The starting design is an 88-residue minibinder that rests its first and fourth helices against a TraR/DksA family transcriptional regulator from Nitrospira. Every structure and binding effect described here is a computational prediction, not a measurement.

Target sequence: MTQPTLDYDHFRATLLTLQRELLAVSATGQEAAQPVELDQTAVGRVSRMDALQQQAMAQAAQQRRHIQLQRIESALQRLENGKFGWCVRCGEEISRKRLDVDPTAPLCIACADGRNP

Starting design: GLSEEEIDEFVDAFYDFVYDVRQRELSEEEAAEALYEFIEDYAERGRRAIYDVVKELFEAEGGSLAIFRLSNAGDFILRVRRRLRAAR

The two are predicted to dock like this:
């Protein structure tokens, strides 16, 4: 049973678009995850420390994209299995506004908060 | 301090804010200005804890708009909610 207030075709299209965008960025290698080439001709003022710091930030961005791709795949599975929009822990509805901001969310806001006192 | 109802109302408004900012295709600077403007309204209405928490967490992320573009926005809102509840 689907949540009647959700436009599932909209969320599927959104997730597929995000997936295609993230895959295209990863495949081209144009994100700042590429090692900074130490080109002796073009960038005389970039120190090795600045280049290594930039590489570390780019690698963190690449890792965040990988995690996002995994979340997208899981959300698409939930759409396929009829479980999208329902908290995987407690079974309550996930709010429309939360899904509009994060269509990969598997938990309602209460369960995502960890339910700790 | 803030009540649970006040925190829930803010979190609900924050989801609307993030969604709206995404639709407008703002520059990094414009989106940051919109965020500060959004939370300044709460400080002016006597809810400075909201202003302080959001500003602190946003600046800890480097003042970057990554929070608005992907699932990171949902995680950011949850962290704000946790901090507001803990600050009671």
């Amino acid at each position: 049973m689907t949540q009647p207030t959700l436009d599932y075709d909209h969320f599927r299209a959104t997730l597929l678009t995000l997936q295609r965008e993230l895959l295209a960025v990863s495949a081209t290698g144009q994100e700042a995850a590429q090692p900074v080439e130490l080109d002796q001709t073009a960038v005389g003022r970039v120190s090795r420390m600045d280049a290594l710091q930039q590489q570390a930030m780019a690698q963190a961005a690449q890792q965040r994209r990988h995690i996002q791709l995994q979340r997208i795949e899981s959300a698409l599975q939930r759409l396929e299995n009829g479980k999208f929009g329902w908290c995987v822990r407690c079974g309550e509805e996930i709010s429309r506004k939360r899904l509009d901001v994060d269509p990969t969310a598997p938990l309602c806001i209460a369960c995502a908060d960890g339910r700790n006192p | 301090g803030l009540s649970e109802e006040e925190i829930d109302e803010f979190v609900d408004a924050f989801y609307d804010f993030v969604y709206d900012v995404r639709q407008r295709e703002l520059s990094e600077e414009e989106a940051a200005e919109a965020l500060y403007e959004f939370i300044e309204d709460y400080a002016e209405r006597g809810r400075r804890a909201i202003y302080d928490v959001v500003k602190e967490l946003f600046e800890a992320e480097g003042g970057s708009l990554a929070i608005f573009r992907l699932s990171n926005a949902g995680d950011f809102i949850l962290r704000v909610r946790r901090r507001l509840r803990a600050a009671r």

On binder helix 1, Asp12 and Asp16 form salt bridges with target Lys97, while Tyr15, Val18 and Arg22 gather around target Val101. On binder helix 4, Leu78 lies against target Ile109 and Ala112, and Arg81, Arg82 and Arg85 pair with target Asp113. Each candidate is made from and compared with the baseline, the best design so far. Mutations are always in the binder.

## Candidate 1

With D12Q, D16A and R22K, predicted affinity decreases sharply. The complex cannot be modelled reliably, so only the old contacts offer clues. Both acids that paired with target Lys97 are gone, and lysine may not reproduce the hydrogen bond from binder Arg22 to the backbone of target Val101.

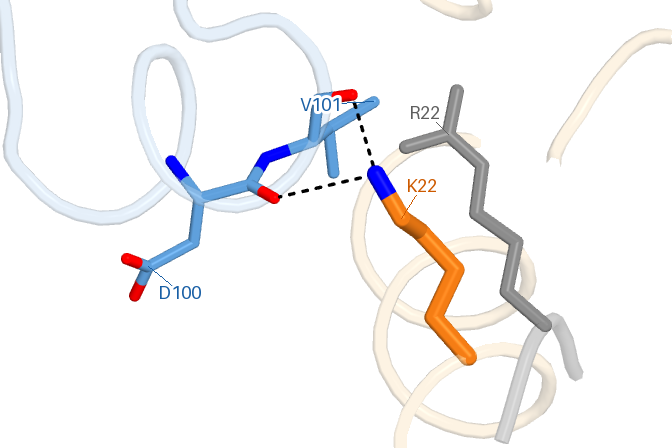
R22K near target Asp100 and Val101, with the old side chain gray, the new one orange and target residues blue. The close-ups each come from a single predicted structure, whose polar contacts are dashed; the text follows the consensus of the predictions, so the two can differ.

## Candidate 2

The L70T, G74Y candidate is expected to be a much weaker binder, and its placement is uncertain. In the baseline, binder loop residue Leu70 meets target Leu18, and Gly74 on helix 4 grazes target Arg98, Val101 and Asp102. Threonine offers less hydrophobic surface, and a tyrosine ring probably lacks room where glycine sat.

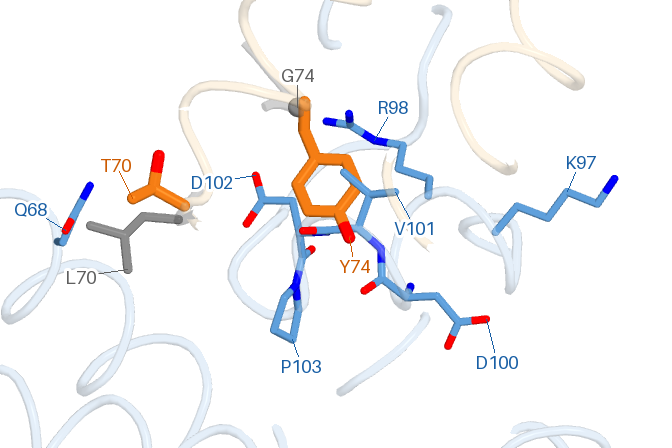
L70T and G74Y laid onto the baseline pose, with target residues including Arg98, Val101 and Asp102.

## Candidate 3

Combining D75K with R85Y gives a design that is inferior by the score. Helix 4 gives up its salt bridges from Asp75 to target Arg71 and from Arg85 to target Asp113, and binder Ser71 stops hydrogen bonding to target Arg71. The new lysine finds no lasting partner, and the tyrosine's contact with target Arg115 apparently does not compensate.

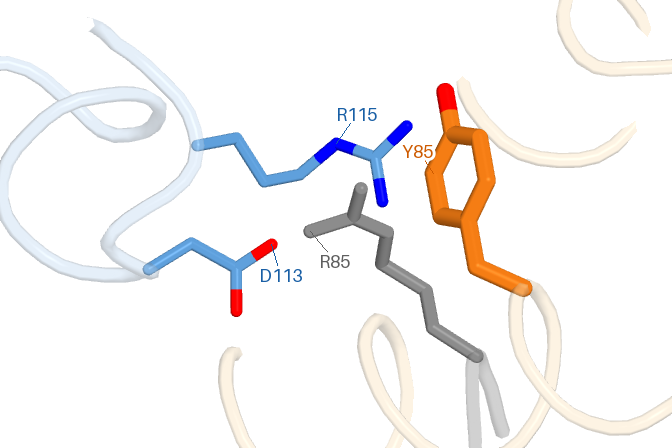
R85Y beside target Asp113 and Arg115.

## Candidate 4

L70F and G74Y together decrease predicted affinity greatly. No dependable binding geometry emerges. Phenylalanine keeps binder position 70 hydrophobic, yet the result resembles candidate 2. Suspicion falls on the tyrosine they share, although it is never tested alone.

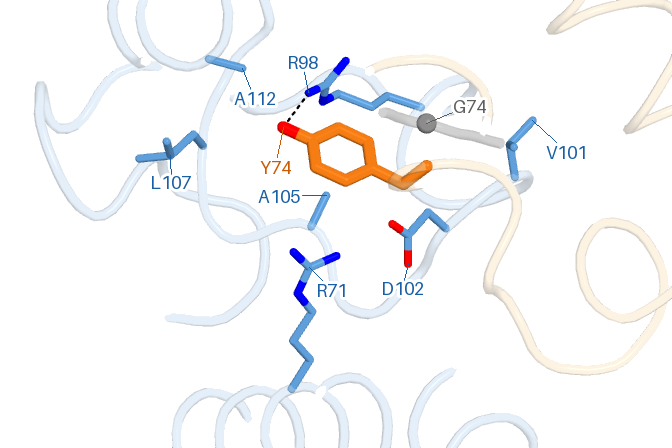
G74Y among target residues including Arg71, Arg98, Val101 and Asp102.

## Candidate 5

With Y19L and S71P, the design is expected to be a stronger binder, and both mutations join the baseline. On helix 1, Tyr19 touched only target Asp100, whereas leucine also reaches target Val101, a natural partner for an aliphatic side chain. In the binder loop, Pro71 trades serine's hydrogen bond to target Arg71 for contact with target Gln68 and Asp102. Binder Leu78 also gains contact with target Arg98. Closer packing may explain the gain, but the two mutations cannot be separated.

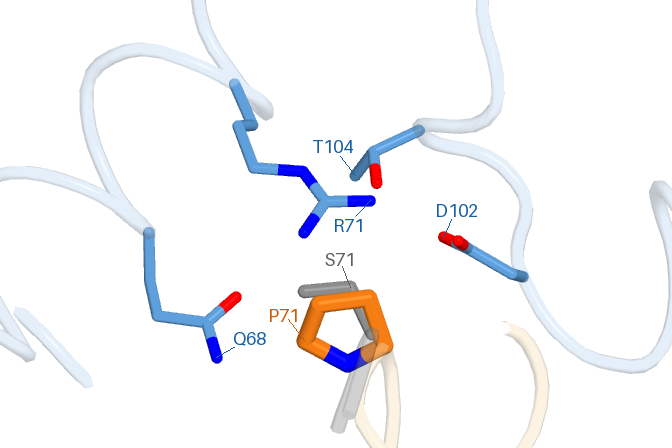
S71P with target Gln68, Arg71, Asp102 and Thr104.

## Candidate 6

The G74A, L78E candidate is far inferior by the score. The new alanine meets target Asp102, and the glutamate forms a salt bridge with target Arg98 but loses leucine's contact with target Ile109. Binder Tyr15 also leaves that isoleucine, binder Arg22 loses a hydrogen bond to the backbone of target Asp100, and binder Asp75 parts from target Arg71. A charged group plausibly suits this partly hydrophobic patch poorly, even with a partner nearby.

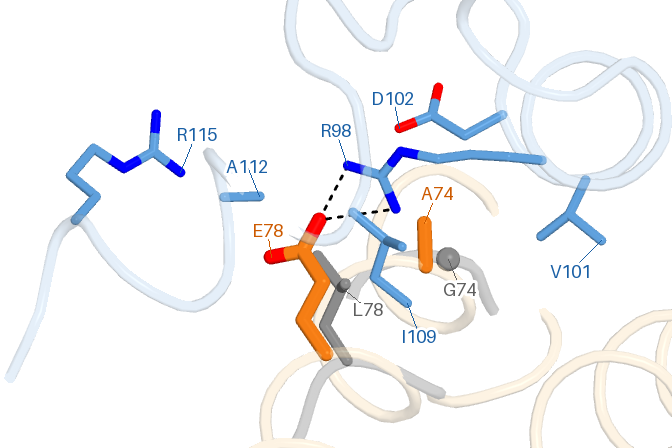
L78E and G74A with target residues including Arg98, Asp102, Ile109 and Ala112.

## Candidate 7

Predicted affinity decreases steeply for the combination D16E, R22L and G74E. The binder's position becomes uncertain. Glu16 keeps the charge that faced target Lys97, but leucine cannot replace the hydrogen bonds from binder Arg22 to the target backbone at Asp100 and Val101. The glutamate at binder position 74 would also bring bulk and negative charge close to target Asp102.

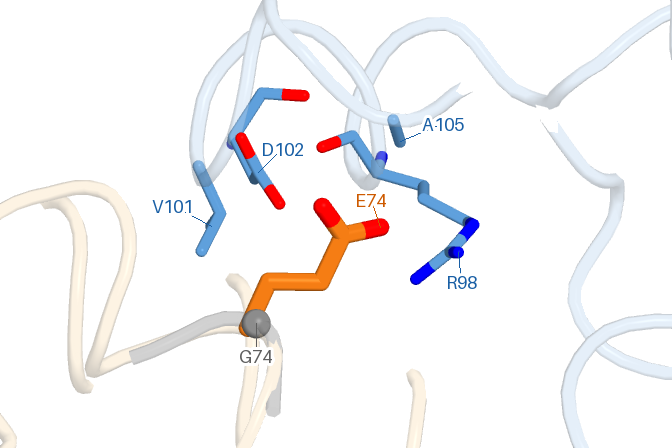
G74E laid onto the baseline pose, near target Arg98, Val101, Asp102 and Ala105.

## Candidate 8

D12Q with L19F is expected to give a much weaker binder. The neutral glutamine only brushes target Lys97, where aspartate made a salt bridge. Phenylalanine, like the original tyrosine, touches target Asp100 but misses Val101. Packing also lapses between binder Arg22 and target Val101, and between binder Leu78 and target Arg98, suggesting a looser fit on both helices.

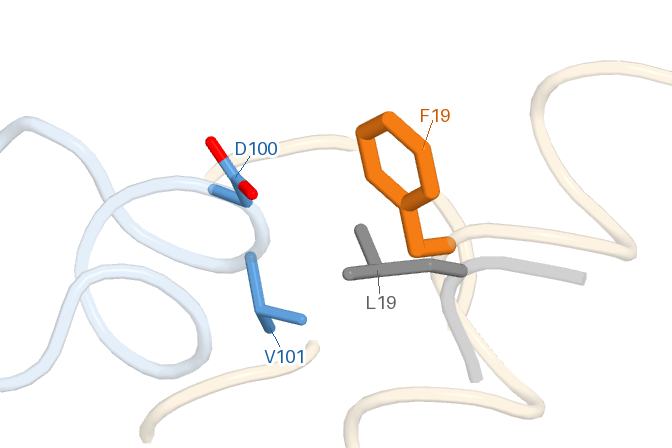
L19F beside target Asp100 and Val101.

## Candidate 9

L19Y, L70V and L78Q leave the design far inferior by the score, without a trustworthy model of the complex. Binder Leu70 had only marginal contact with target Val101, so the other mutations look likelier causes. One removes a leucine lying against that valine, and the other puts a polar amide where leucine covered target Arg98, Ile109 and Ala112.

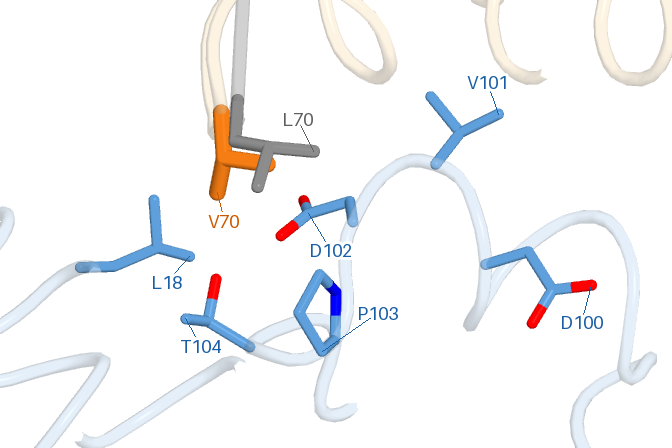
L70V with target residues including Leu18, Val101, Asp102 and Pro103.

## Candidate 10

When V11F, L19P and R22E are combined, predicted affinity decreases greatly. The binding mode is unresolved, but each mutation could disturb helix 1. Phenylalanine adds bulk where valine skimmed target Ile109, proline tends to break helices, and glutamate cannot donate arginine's hydrogen bonds to the target backbone.

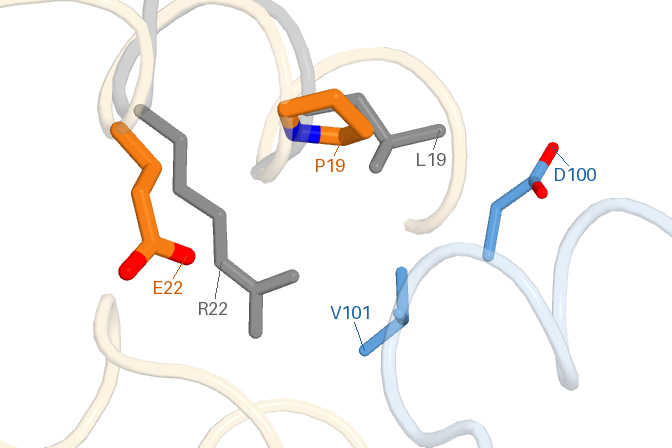
R22E and L19P laid onto the baseline pose, beside target Asp100 and Val101.

## Candidate 11

The R22E, R79F candidate is expected to be a weaker binder. Binder position 79, on helix 4, has no persistent target contact before or after. Glu22 loses all of arginine's hold on target Asp100 and Val101, which is the likelier cause, since backbone carbonyls need a hydrogen bond donor.

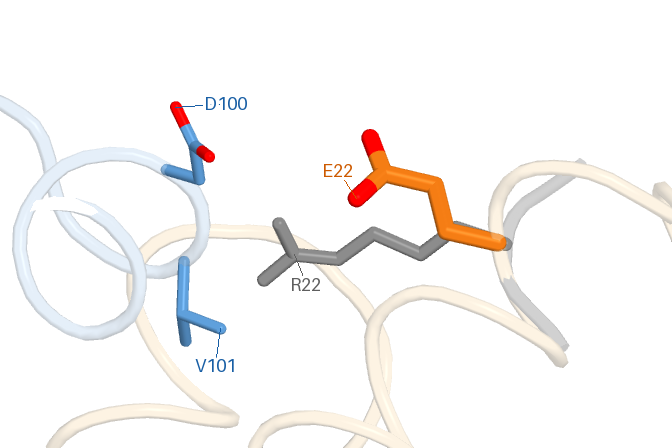
R22E near target Asp100 and Val101.

## Candidate 12

With Q23R, G74A and R81Y, predicted affinity increases, and all three mutations are carried forward. On helix 4, Tyr81 gives up arginine's salt bridge to target Asp113, but lies against target Ile109 and Asp113 and hydrogen bonds to target Arg115. Binder Ala74 touches target Asp102, while binder position 23 stays out of regular contact. Binder Tyr15 gains a hydrogen bond to target Arg98, and binder Leu70 and Leu78 reach target Asp102 and Asp113, respectively.

No single mutation can be credited. However, the contacts that binder Tyr15, Arg22 and Asp75 lost in candidate 6 are lost here too, which points to L78E as that candidate's main liability.

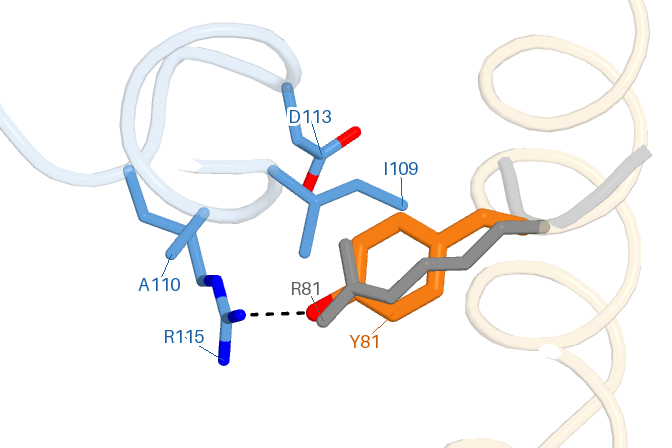
R81Y with target Ile109, Ala110, Asp113 and Arg115.

## Candidate 13

The design carrying D12T, Y15L and R85K is far inferior by the score and cannot be placed with confidence. Binder Asp12 has little contact with target Lys97 in this baseline, and Lys85 preserves the charge facing target Asp113. Y15L seems most disruptive, removing a ring that spans target Lys97, Arg98 and Val101, along with its hydrogen bond to that arginine.

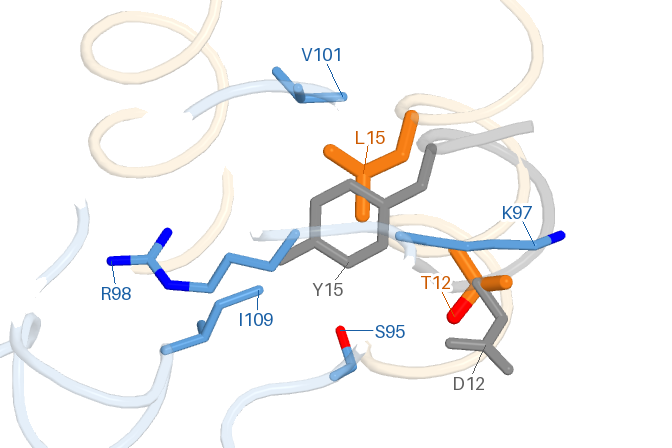
Y15L and D12T with target Ser95, Lys97, Arg98, Val101 and Ile109.

## Candidate 14

I67L, A74I and Y81R are expected to produce a much weaker binder, with no well-defined complex. Binder loop residue Ile67 had no regular target partner. A branched isoleucine may overfill alanine's space against target Asp102, and restoring binder Arg81 replaces a hydrogen bond to target Arg115 with a potentially repulsive charge.

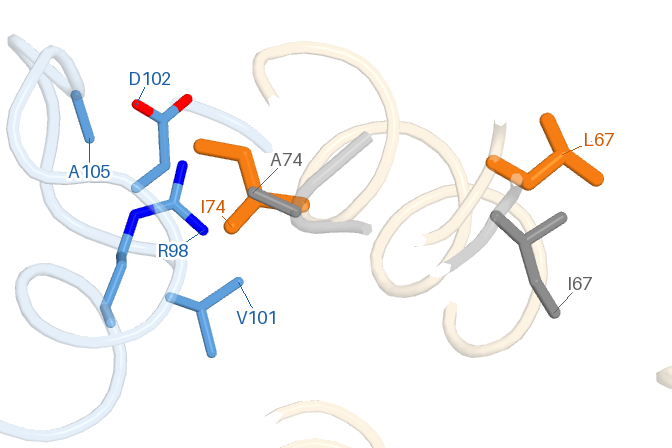
A74I and I67L with target Arg98, Val101, Asp102 and Ala105.

## Candidate 15

V18L, Y81N and R85K bring a large decrease in predicted affinity. The new contacts cannot be assigned reliably. Leucine may crowd target Val101, which binder Val18 already touches, and asparagine is probably too short to cover target Ile109 and reach Arg115 as tyrosine does. R85K, shared with candidate 13, could also contribute despite keeping its charge.

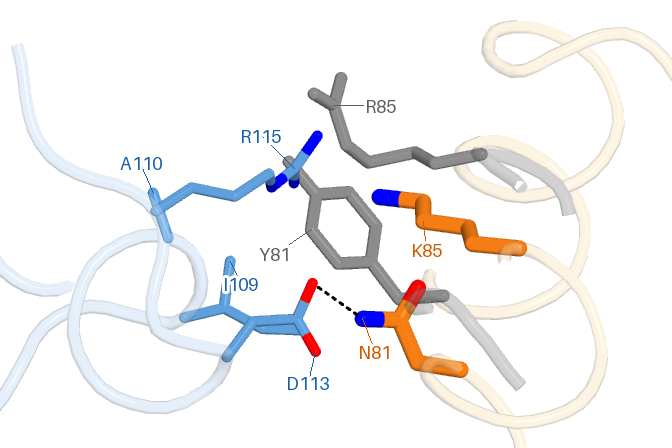
Y81N and R85K near target Ile109, Ala110, Asp113 and Arg115.

## Candidate 16

The D12E, R47F, R69Y candidate is superior by the score and becomes the baseline. Binder Asp12 scarcely reached target Lys97, whereas the longer glutamate hydrogen bonds to target Ser95. Binder Tyr81 gains contact with target Ala110, and binder Leu70 loses contact with target Pro103. Neither mutated loop position engages the target consistently before or after, so the contacts do not explain any share they have in the gain.

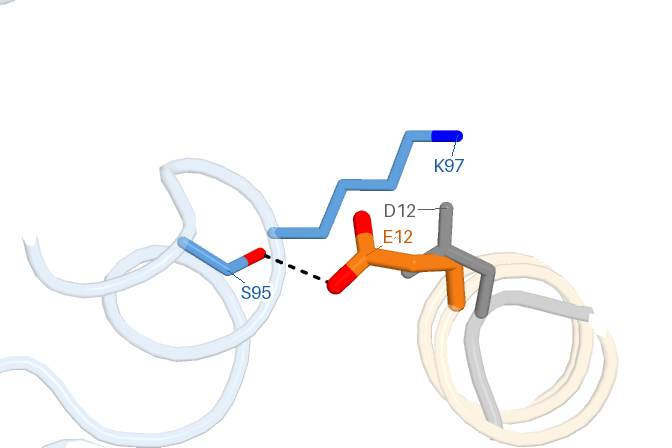
D12E beside target Ser95 and Lys97.

## Candidate 17

After E12D, L19Y and I77V, predicted affinity decreases. The shorter acid rests against target Lys97 and loses the hydrogen bond to target Ser95, while tyrosine again touches target Asp100 without Val101. On helix 4, valine keeps a faint contact with target Ile109 but drops the one with Val101. Thinner coverage of that target valine is a plausible part of the cost.

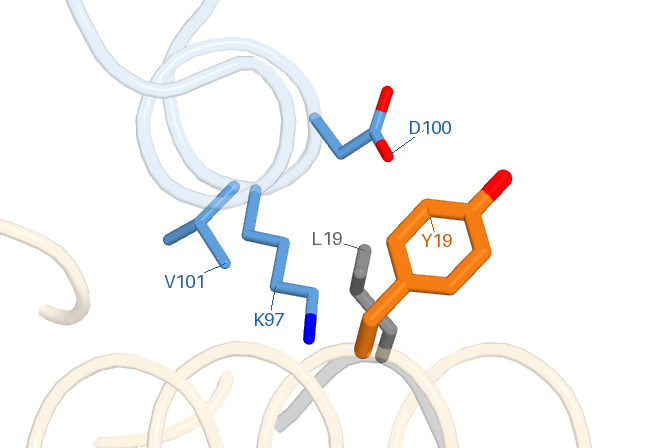
L19Y with target Lys97, Asp100 and Val101.

## Candidate 18

With Y15F, V18H and L19I, the design is expected to be a far weaker binder, and its orientation is uncertain. All three original side chains touch target Val101. Phenylalanine lacks the hydroxyl for hydrogen bonding to target Arg98, histidine brings polarity to a hydrophobic contact, and isoleucine branches closer to the backbone than leucine. Any of these could be responsible.

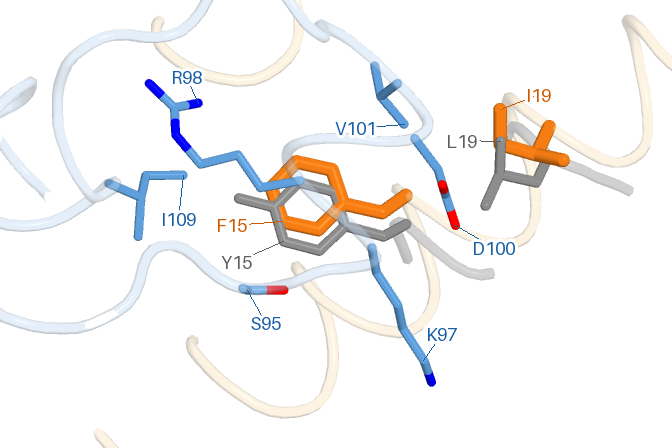
Y15F and L19I with target residues including Lys97, Arg98, Asp100 and Val101.

## The resulting design

Candidate 16 is the best overall, with a confidently modelled interface and a predicted affinity far above that of the starting design. It carries D12E, Y19L, Q23R, R47F, R69Y, S71P, G74A and R81Y.

Final sequence: GLSEEEIDEFVEAFYDFVLDVRRRELSEEEAAEALYEFIEDYAERGFRAIYDVVKELFEAEGGSLAIFYLPNAADFILRVYRRLRAAR

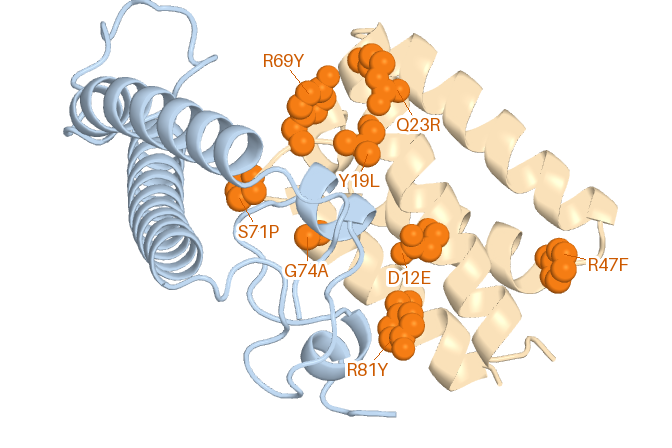
The whole final complex, with the target pale blue, the binder pale orange and side chains that differ from the start as orange spheres.

## What the predictions favor

Because mutations always come in groups, preferences at single positions are inferences. On binder helix 1, the predictions favor enclosing target Val101 with Tyr15, aliphatic Val18 and Leu19, and Arg22 as a donor to the target backbone. Acids suit the neighboring positions, with binder Asp16 pairing with target Lys97 and binder Glu12 reaching target Ser95.

On binder helix 4, they favor a small residue at 74 against target Asp102, hydrophobic Leu78 by target Ala112, and Tyr81 across target Ile109 and Ala110. Binder Arg82 and Arg85 supply positive charge for target Asp113, and Leu70 in the binder loop adds hydrophobic contact with target Leu18.

The binder changes to avoid, by these predictions, are side chains larger than alanine at 74, polar or acidic ones at 78, aromatics or proline at 19, and replacement of Tyr15, Arg22 or Arg85.